# A nanobody against a Bacteroidota N-acetyltransferase

A histidine on one strand of the target, an N-acetyltransferase from Bacteroidota, was the landmark of the site: all three CDR loops of the starting 124-residue nanobody met it.

Target sequence: MNSITYIPQDKDAFALEENGERIAEMIVDIKNGVLSVYHTGVLESAQGRGVGTSLIDAMVAHAREHQLKVFTFCPFVKRHFQRHAFEYADVWLKEE

Starting nanobody: QVQLVESGGGLVQPGGSLRLSCAASGFTSSILFIAWFRQAPGKEREGVSWLIVKVDSKTYVDSVKDRFTISRHNANNTVYLQMNMLKPEDTAIYYCAAATRTGLLRAESSYDYWGQGTQVTVSS

Here is the predicted structure of the unmutated complex.
């Protein structure tokens, strides 16, 4: 069973693991009410399975639960938020 | 196409400090990630600290957080690992590694270029 977990602040990531192996990750930093997303990586063998979107869902759920705004350095997350702007309007801290 | 050379290792007493350097040369504009790994005697190599170059994101394995700091000097293509409050458990060969293709930041397999390593010994 695959699971996506928020790694405590010392590790600064959301990760998906299969059989003890990390197959995808989203590198973040949470500071002053802002969750900054720096990078989304997916193991080549796991590409095409919707894993990146699953990480976004987990990250956004976490941000909403803790009243955080999300800043998107990561191009993948930025493009996803742009395509679904109304859905993420409550959390997305846009660049100005 | 990328060459990495570590320096700055040595013998230090517990509680001491060392600064490791990783000088990058060659096609350095292609570097996406830089990381420090270490391998203690009889153990598997483990990640220590990671840098995403473009956005200057810095992360650390839990055991070194608040003691180690990764940094980069753009002008000379050198990455540093400042190691403070060193413990005997930090004794290892330390490797600088670089990734030029996107992938998992924290997976060793993402790193295509490696230095030869520098020995750090923290003796009681």
């Amino acid at each position: 069973m695959n699971s996506i977990t928020y790694i405590p602040q010392d590790k600064d990531a959301f990760a998906l693991e299969e059989n003890g192996e990390r197959i995808a990750e989203m590198i973040v930093d949470i500071k002053n009410g802002v969750l900054s997303v720096y990078h989304t990586g997916v193991l080549e063998s796991a590409q095409g399975r919707g894993v990146g979107t699953s990480l976004i869902d987990a990250m956004v759920a976490h941000a909403r639960e803790h009243q955080l705004k999300v800043f998107t350095f990561c191009p993948f997350v930025k493009r996803h938020f742009q395509r679904h702007a109304f859905e993420y309007a409550d959390v997305w801290l846009k660049e100005e | 196409q990328v060459q990495l050379v570590e320096s700055g290792g040595g013998l230090v007493q517990p509680g001491g400090s060392l600064r490791l350097s990783c000088a990058a040369s060659g096609f350095t504009s292609s570097i996406l990630f830089i990381a420090w790994f270490r391998q203690a005697p009889g153990k598997e190599r483990e990640g220590v600290s990671w840098l995403i170059v473009k956005v200057d994101s810095k992360t650390y394995v839990d055991s070194v957080k608040d003691r180690f700091t990764i940094s980069r000097h753009n002008a000379n293509n050198t990455v540093y690992l400042q190691m403070n409050m060193l413990k005997p458990e930090d004794t290892a060969i330390y490797y600088c590694a670089a990734a030029t293709r996107t992938g998992l930041l924290r997976a060793e397999s993402s790193y295509d270029y490696w230095g030869q390593g520098t020995q750090v010994t923290v003796s009681s």

Residues are numbered sequentially along each chain, not by an antibody scheme. Every structure was modeled, and every verdict on binding is a prediction drawn from the modeled interface, not a measurement.

## CDR1 and CDR3 around target His39

Step 1 made Phe33→Tyr + Leu105→Ile in the nanobody. Phe33, in CDR1, had rested against target His39, while Leu105, in CDR3, had touched target Ile27 and made a backbone hydrogen bond to Glu25. After these substitutions, the predicted affinity was lower, and the starting design remained the running best. Tyr33 still met His39, Ile105 kept the backbone bond but traded Ile27 for His39, and binder Lys65 gained a salt bridge to target Asp12. Either the added hydroxyl or the branching near the backbone may have been costly.

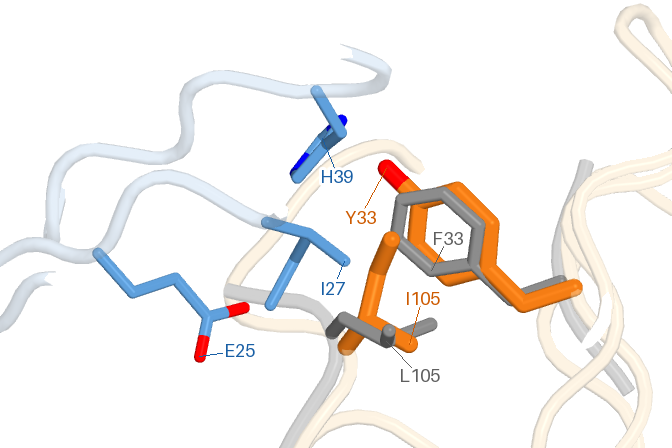
Phe33→Tyr + Leu105→Ile, with old side chains in gray, new ones in orange, and target Glu25, Ile27 and His39 in blue. Each close-up shows one of several predicted models, with close polar atoms joined by dashes; some don't hold up in repeat predictions, and the text doesn't count them.

Step 2 tried Phe33→Ile alone, replacing the ring beside target His39. From what the model said, this likely had no appreciable effect on binding, and it was not kept. Ile33 only grazed His39, binder Leu104 lost target Gly41, and binder Arg106 lost its backbone bond to Glu25. Close packing from position 33 thus seemed dispensable, at least with a hydrophobic replacement.

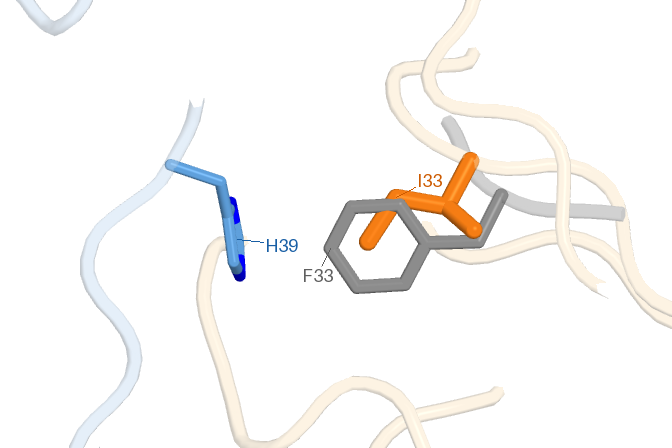
Phe33→Ile beside target His39.

## CDR2 and its neighbors across target Ile27, Tyr38 and His39

Step 3 combined Ser57→Tyr + Leu105→Asn. Ser57, in CDR2, had reached only target Tyr38, and Leu105 had engaged Glu25 and Ile27. Introduced into this binder, the pair was a predicted improvement and became the running best. Tyr57 lay across target Ile27, Asp29 and Tyr38 and hydrogen-bonded to the backbone of Val28. Asn105 kept the backbone bond but lost Ile27. The tyrosine's wider reach was a plausible cause, although this step did not isolate it.

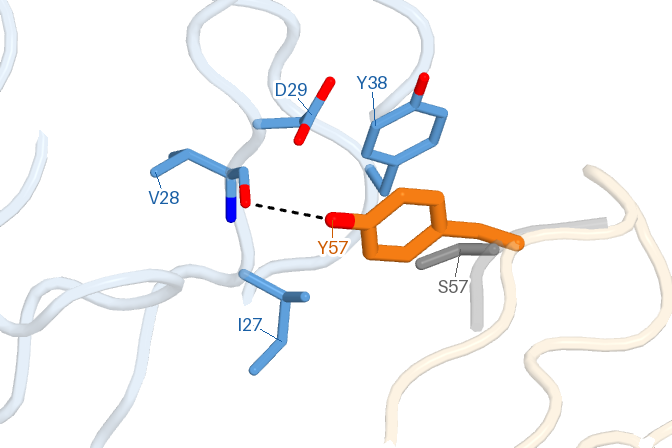
Ser57→Tyr with target Ile27, Val28, Asp29 and Tyr38.

Step 4 made Leu32→Ala + Asn105→Leu. Leu32, in CDR1, had had no lasting contact with the target, and Asn105 had offered only its backbone bond to Glu25. When the pair was modeled, the complex was stabilized, and both substitutions were carried forward. Ala32 also stayed clear of the target, and Leu105 showed just the same backbone bond. Elsewhere, binder Thr102 gained target His39 and Tyr57 lost Asp29. These contacts did not clearly explain the gain.

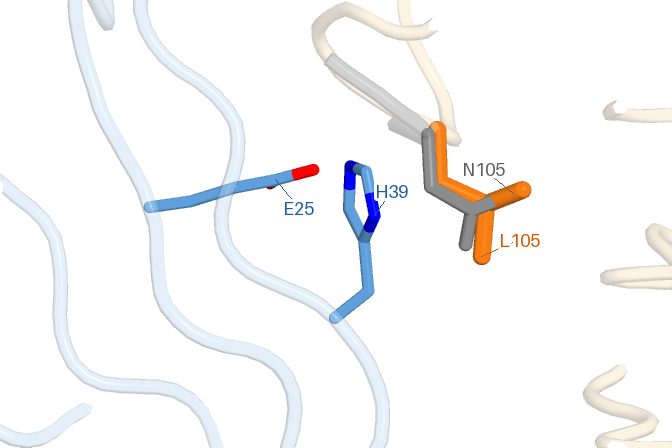
Asn105→Leu with target Glu25 and His39.

Step 5 paired Phe33→Asn + Tyr57→Trp, where the phenylalanine had touched target His39 and the tyrosine Ile27 and Tyr38. Afterward, the computed affinity was lower, and the pair was dropped. Trp57 kept both partners, but Asn33 hardly reached His39 and binder Leu104 lost target Gly41. Polarity at position 33 or extra bulk at 57 could have been responsible.

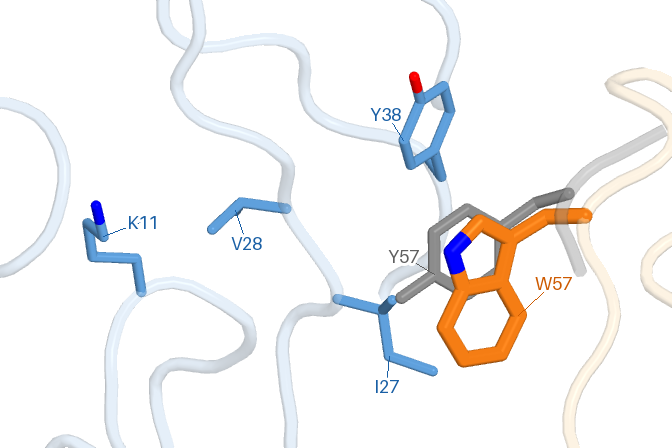
Tyr57→Trp with target Lys11, Ile27, Val28 and Tyr38.

Step 6 made Ile52→Arg at a CDR2 residue that had leaned on target His39. According to the model, this likely diminished binding, so Ile52 stayed. Arg52 kept the contact and added a hydrogen bond to His39, while binder Leu104 again lost target Gly41. One hydrogen bond may not have repaid the cost of drawing a charged group out of water.

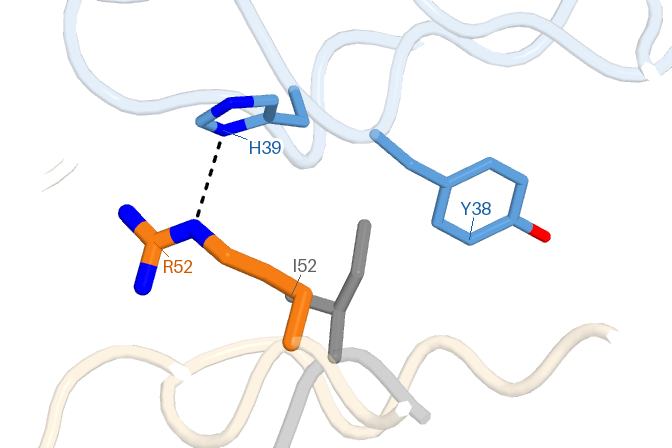
Ile52→Arg beside target Tyr38 and His39.

Step 7 tried Phe33→His, changing the ring that faced target His39. In this binder it was a predicted setback and was not kept. His33 made only glancing contact with His39, and binder Leu104 lost target Gly41. Isoleucine had shown both effects without penalty on the starting design, so polarity was the likelier problem. That reading also fitted the steps containing Tyr33 and Asn33.

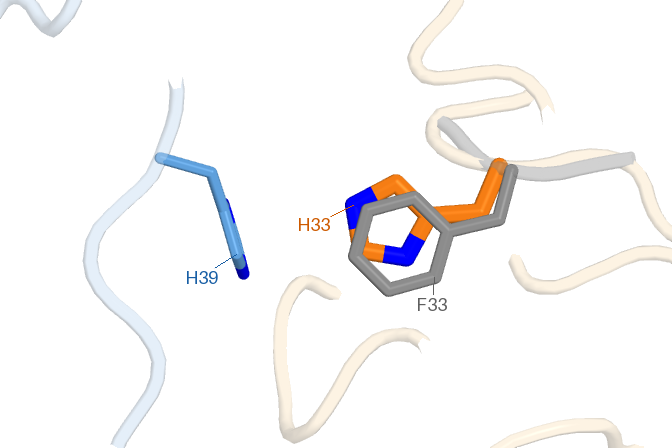
Phe33→His beside target His39.

## CDR3 at the loop around target Lys11

Step 8 made Arg106→Tyr in CDR3. In the running best, the arginine had formed a salt bridge with target Asp10. When the substitution was modeled, the complex was stabilized, giving a new running best. Tyr106 lay against target Lys11 and Ile27, hydrogen-bonded to the backbone of Asp12, and used its own backbone to bond with Glu25. A ring against the nonpolar parts of those side chains, with hydrogen bonds to position it, was apparently worth more than the salt bridge.

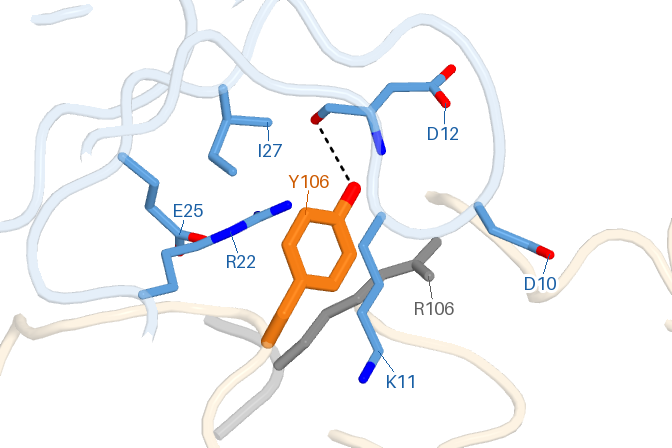
Arg106→Tyr with target Asp10, Lys11, Asp12, Glu25 and Ile27.

## CDR2 along target Ile27 and Asp29

Step 9 combined Ile52→Leu + Tyr57→Leu. At this point Ile52 touched target Ile27 and His39, and Tyr57 covered Ile27, Asp29 and Tyr38. After the substitutions, the expected affinity was lower, and neither was retained. Leu52 met Tyr38 and His39, and Leu57 met only Tyr38. Both positions had let go of Ile27, which probably contributed.

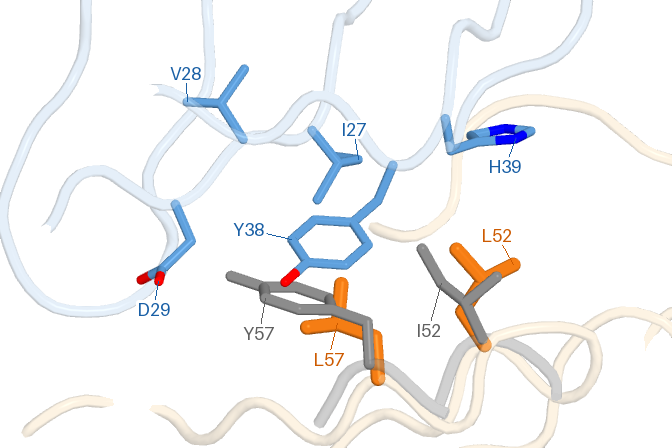
Ile52→Leu + Tyr57→Leu with target Ile27, Asp29, Tyr38 and His39.

Step 10 made Tyr57→Val alone, replacing the ring over target Ile27, Asp29 and Tyr38. The model indicated that this likely diminished binding greatly, and Tyr57 stayed. Val57 reached only Tyr38, as the original serine had. This single substitution was the clearest evidence that position 57 needed enough length to extend to Ile27 and Asp29.

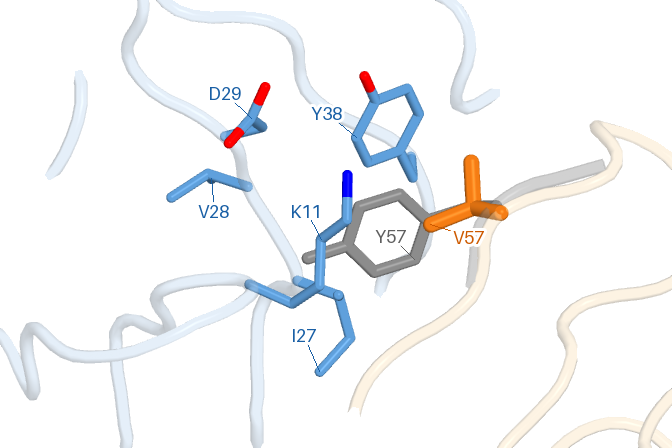
Tyr57→Val with target Ile27, Val28, Asp29 and Tyr38.

## CDR3 and CDR2 across the target's strands

Step 11 made Leu104→Gly + Tyr106→Thr. Leu104, in CDR3, had nestled among target Arg22, Ile23, Ala24, Glu25, Gly41 and Leu43, while Tyr106 had linked Lys11 and Asp12 with Glu25 and Ile27. Introduced together, they were a large predicted setback and were discarded. The model could not place the binder reliably, so no new contacts could be read. Removing two large side chains probably deprived CDR3 of its anchorage, and glycine may also have loosened the loop.

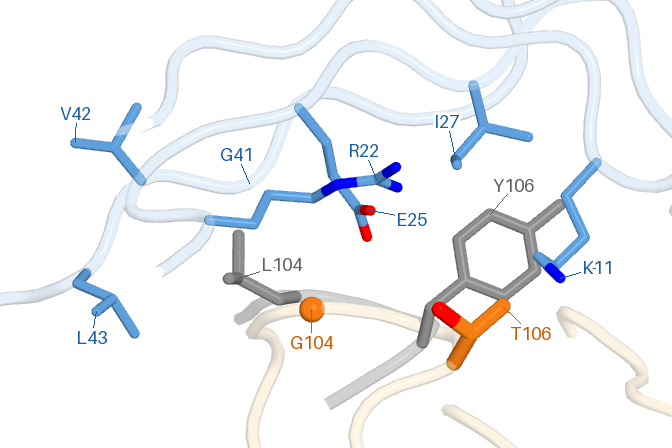
Leu104→Gly + Tyr106→Thr with target Lys11, Arg22, Glu25, Ile27, Gly41 and Leu43.

Step 12 tried Tyr106→Asp alone, at the residue that had engaged target Lys11, Asp12, Glu25 and Ile27. When it was modeled, the complex was destabilized, so the tyrosine remained. Asp106 touched Lys11 and formed a salt bridge with it, but lost Ile27 and both hydrogen bonds and brought its negative charge close to Glu25. As with arginine, an ion pair seemed a poor substitute for the tyrosine's contacts.

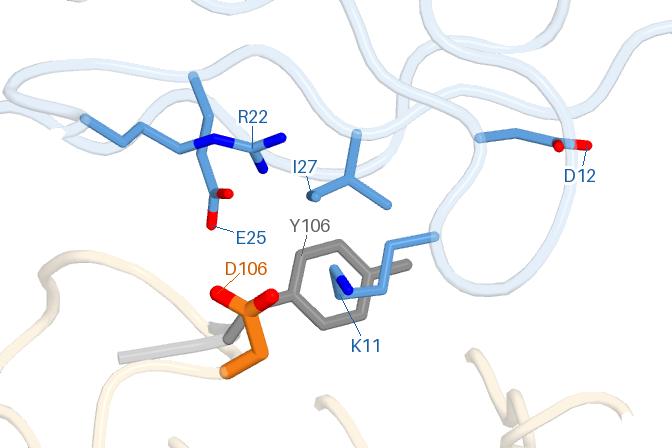
Tyr106→Asp with target Lys11, Asp12, Glu25 and Ile27.

Step 13 paired Tyr57→Leu + Leu105→Phe. Tyr57 had spanned target Ile27, Asp29 and Tyr38, and Leu105 had touched Ile27 while its backbone bonded to Glu25. With both substitutions, the predicted affinity was lower, and the running best stood. Phe105 reproduced the leucine's contacts, whereas Leu57 kept only Tyr38. That pointed to position 57, in line with the valine result, though a cost from Phe105 could not be excluded.

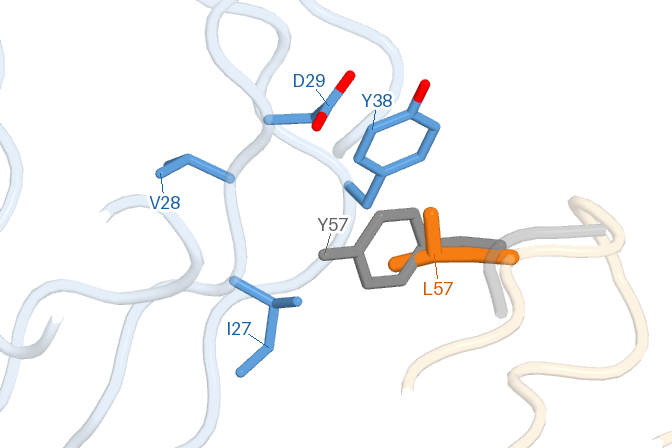
Tyr57→Leu with target Ile27, Val28, Asp29 and Tyr38.

Step 14 made Leu104→Ile + Tyr106→Ser. The leucine had contacted target Arg22 through Glu25, Gly41 and Leu43, and the tyrosine Lys11, Asp12, Glu25 and Ile27. By the model's account, the pair likely diminished binding, and it was not kept. Ile104 lost Ile23 and Gly41, Ser106 retained only Lys11, and binder Val55 lost target Phe73. Isoleucine's shape may have fitted less well, but losing the tyrosine could also have explained the result.

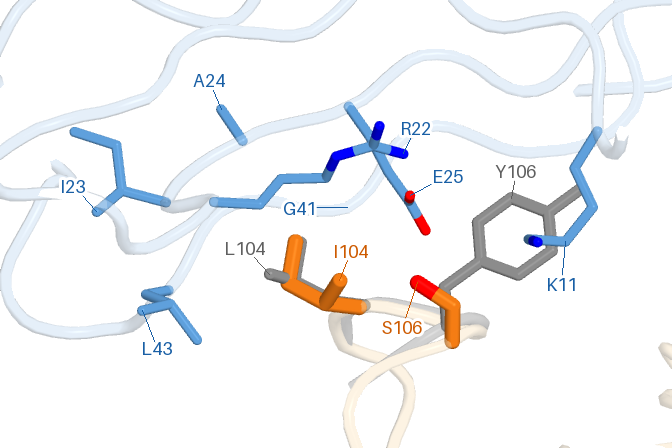
Leu104→Ile + Tyr106→Ser with target Lys11, Arg22 through Glu25, Gly41 and Leu43.

## CDR2 beside target Phe73

Step 15 made Val55→Trp, where the CDR2 valine had touched target Tyr38 and Phe73. Introduced into this binder, it was predicted to be roughly neutral and was not carried forward. Trp55 kept both partners and hydrogen-bonded to the backbone of Tyr38, while the binder's framework residue Asp62 gained a hydrogen bond to the backbone of target Asp10. The contacts did not explain why these additions brought no clear benefit.

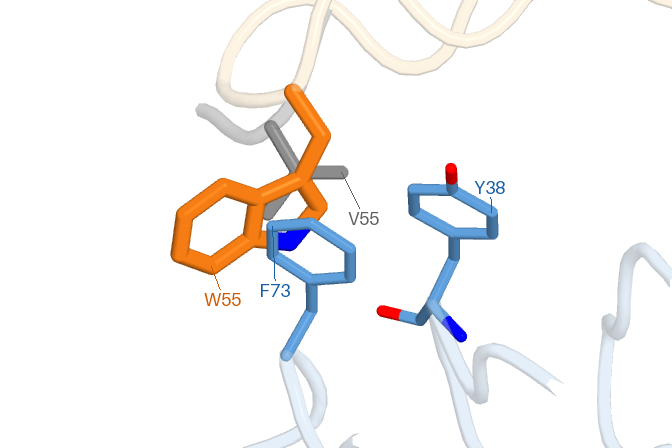
Val55→Trp beside target Tyr38 and Phe73.

## CDR3 at target Glu25

Step 16 combined Leu105→His + Tyr106→Trp. Both old residues had touched target Ile27 and made backbone bonds to Glu25, and Tyr106 had also held Lys11 and Asp12. When the pair was modeled, the complex was strongly destabilized, and neither substitution was kept. His105 preserved the leucine's contacts and added a hydrogen bond to Glu25. Trp106 met Arg22 and hydrogen-bonded to Glu25, but gave up Lys11, Asp12, Ile27 and the backbone bond. Binder Asp62, Thr102 and Leu104 also lost their packing with target Asp10, His39 and Arg22, respectively. The larger ring may have shifted the interface, although the histidine could have shared the blame.

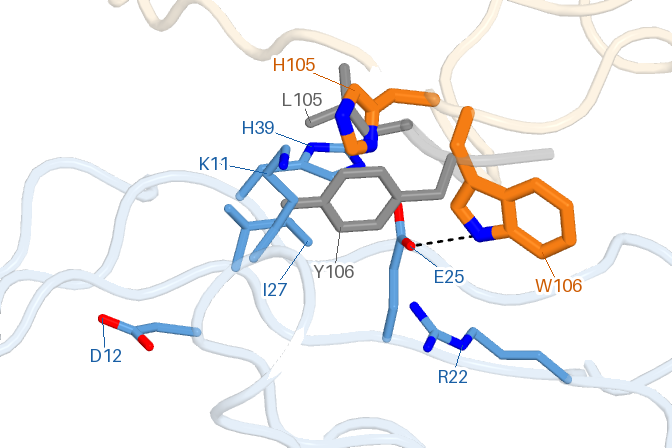
Leu105→His + Tyr106→Trp with target Lys11, Asp12, Arg22, Glu25, Ile27 and His39.

## The interface as a whole

The best design overall came from step 8 and carried Leu32→Ala + Ser57→Tyr + Arg106→Tyr, with position 105 back at leucine. It was predicted to bind far better than the start, with moderate confidence in the modeled interface.

Final nanobody: QVQLVESGGGLVQPGGSLRLSCAASGFTSSIAFIAWFRQAPGKEREGVSWLIVKVDYKTYVDSVKDRFTISRHNANNTVYLQMNMLKPEDTAIYYCAAATRTGLLYAESSYDYWGQGTQVTVSS

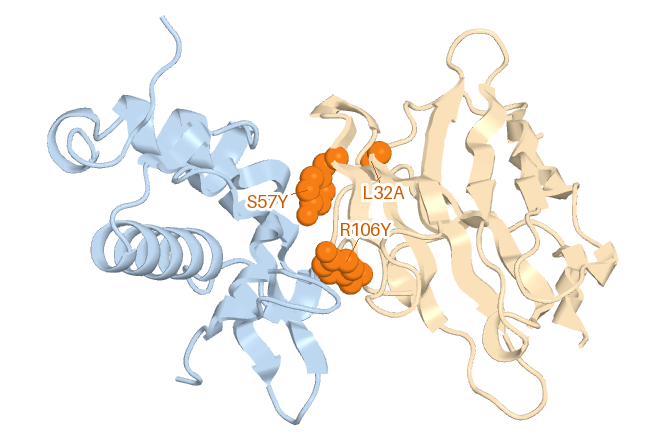
The final complex, with the target in pale blue, the binder in pale orange, and the side chains that differ from the start as orange spheres.

The predictions favored tyrosines at binder positions 57 and 106, both touching target Ile27, with the first extending to Asp29 and Tyr38 and the second to Lys11 and Asp12. They also favored leucines at 104 and 105, though those positions were only ever changed alongside others. Leu104 supplied broad packing, while the CDR3 backbone hydrogen-bonded to target Glu25 and His39. Around His39, hydrophobic side chains fared best: phenylalanine or isoleucine at binder position 33, and isoleucine at 52. Position 55 accepted valine or tryptophan, and the contribution of Ala32 remained unresolved.

The models disfavored polar residues at 33, arginine at 52, shorter side chains at 57, and charged ones at 106. Pairs that put a small residue or tryptophan at 106 also fared poorly. An added hydrogen bond or salt bridge was not enough to raise predicted affinity, and the favored designs were those that kept broad, well-fitted packing across the target's strands.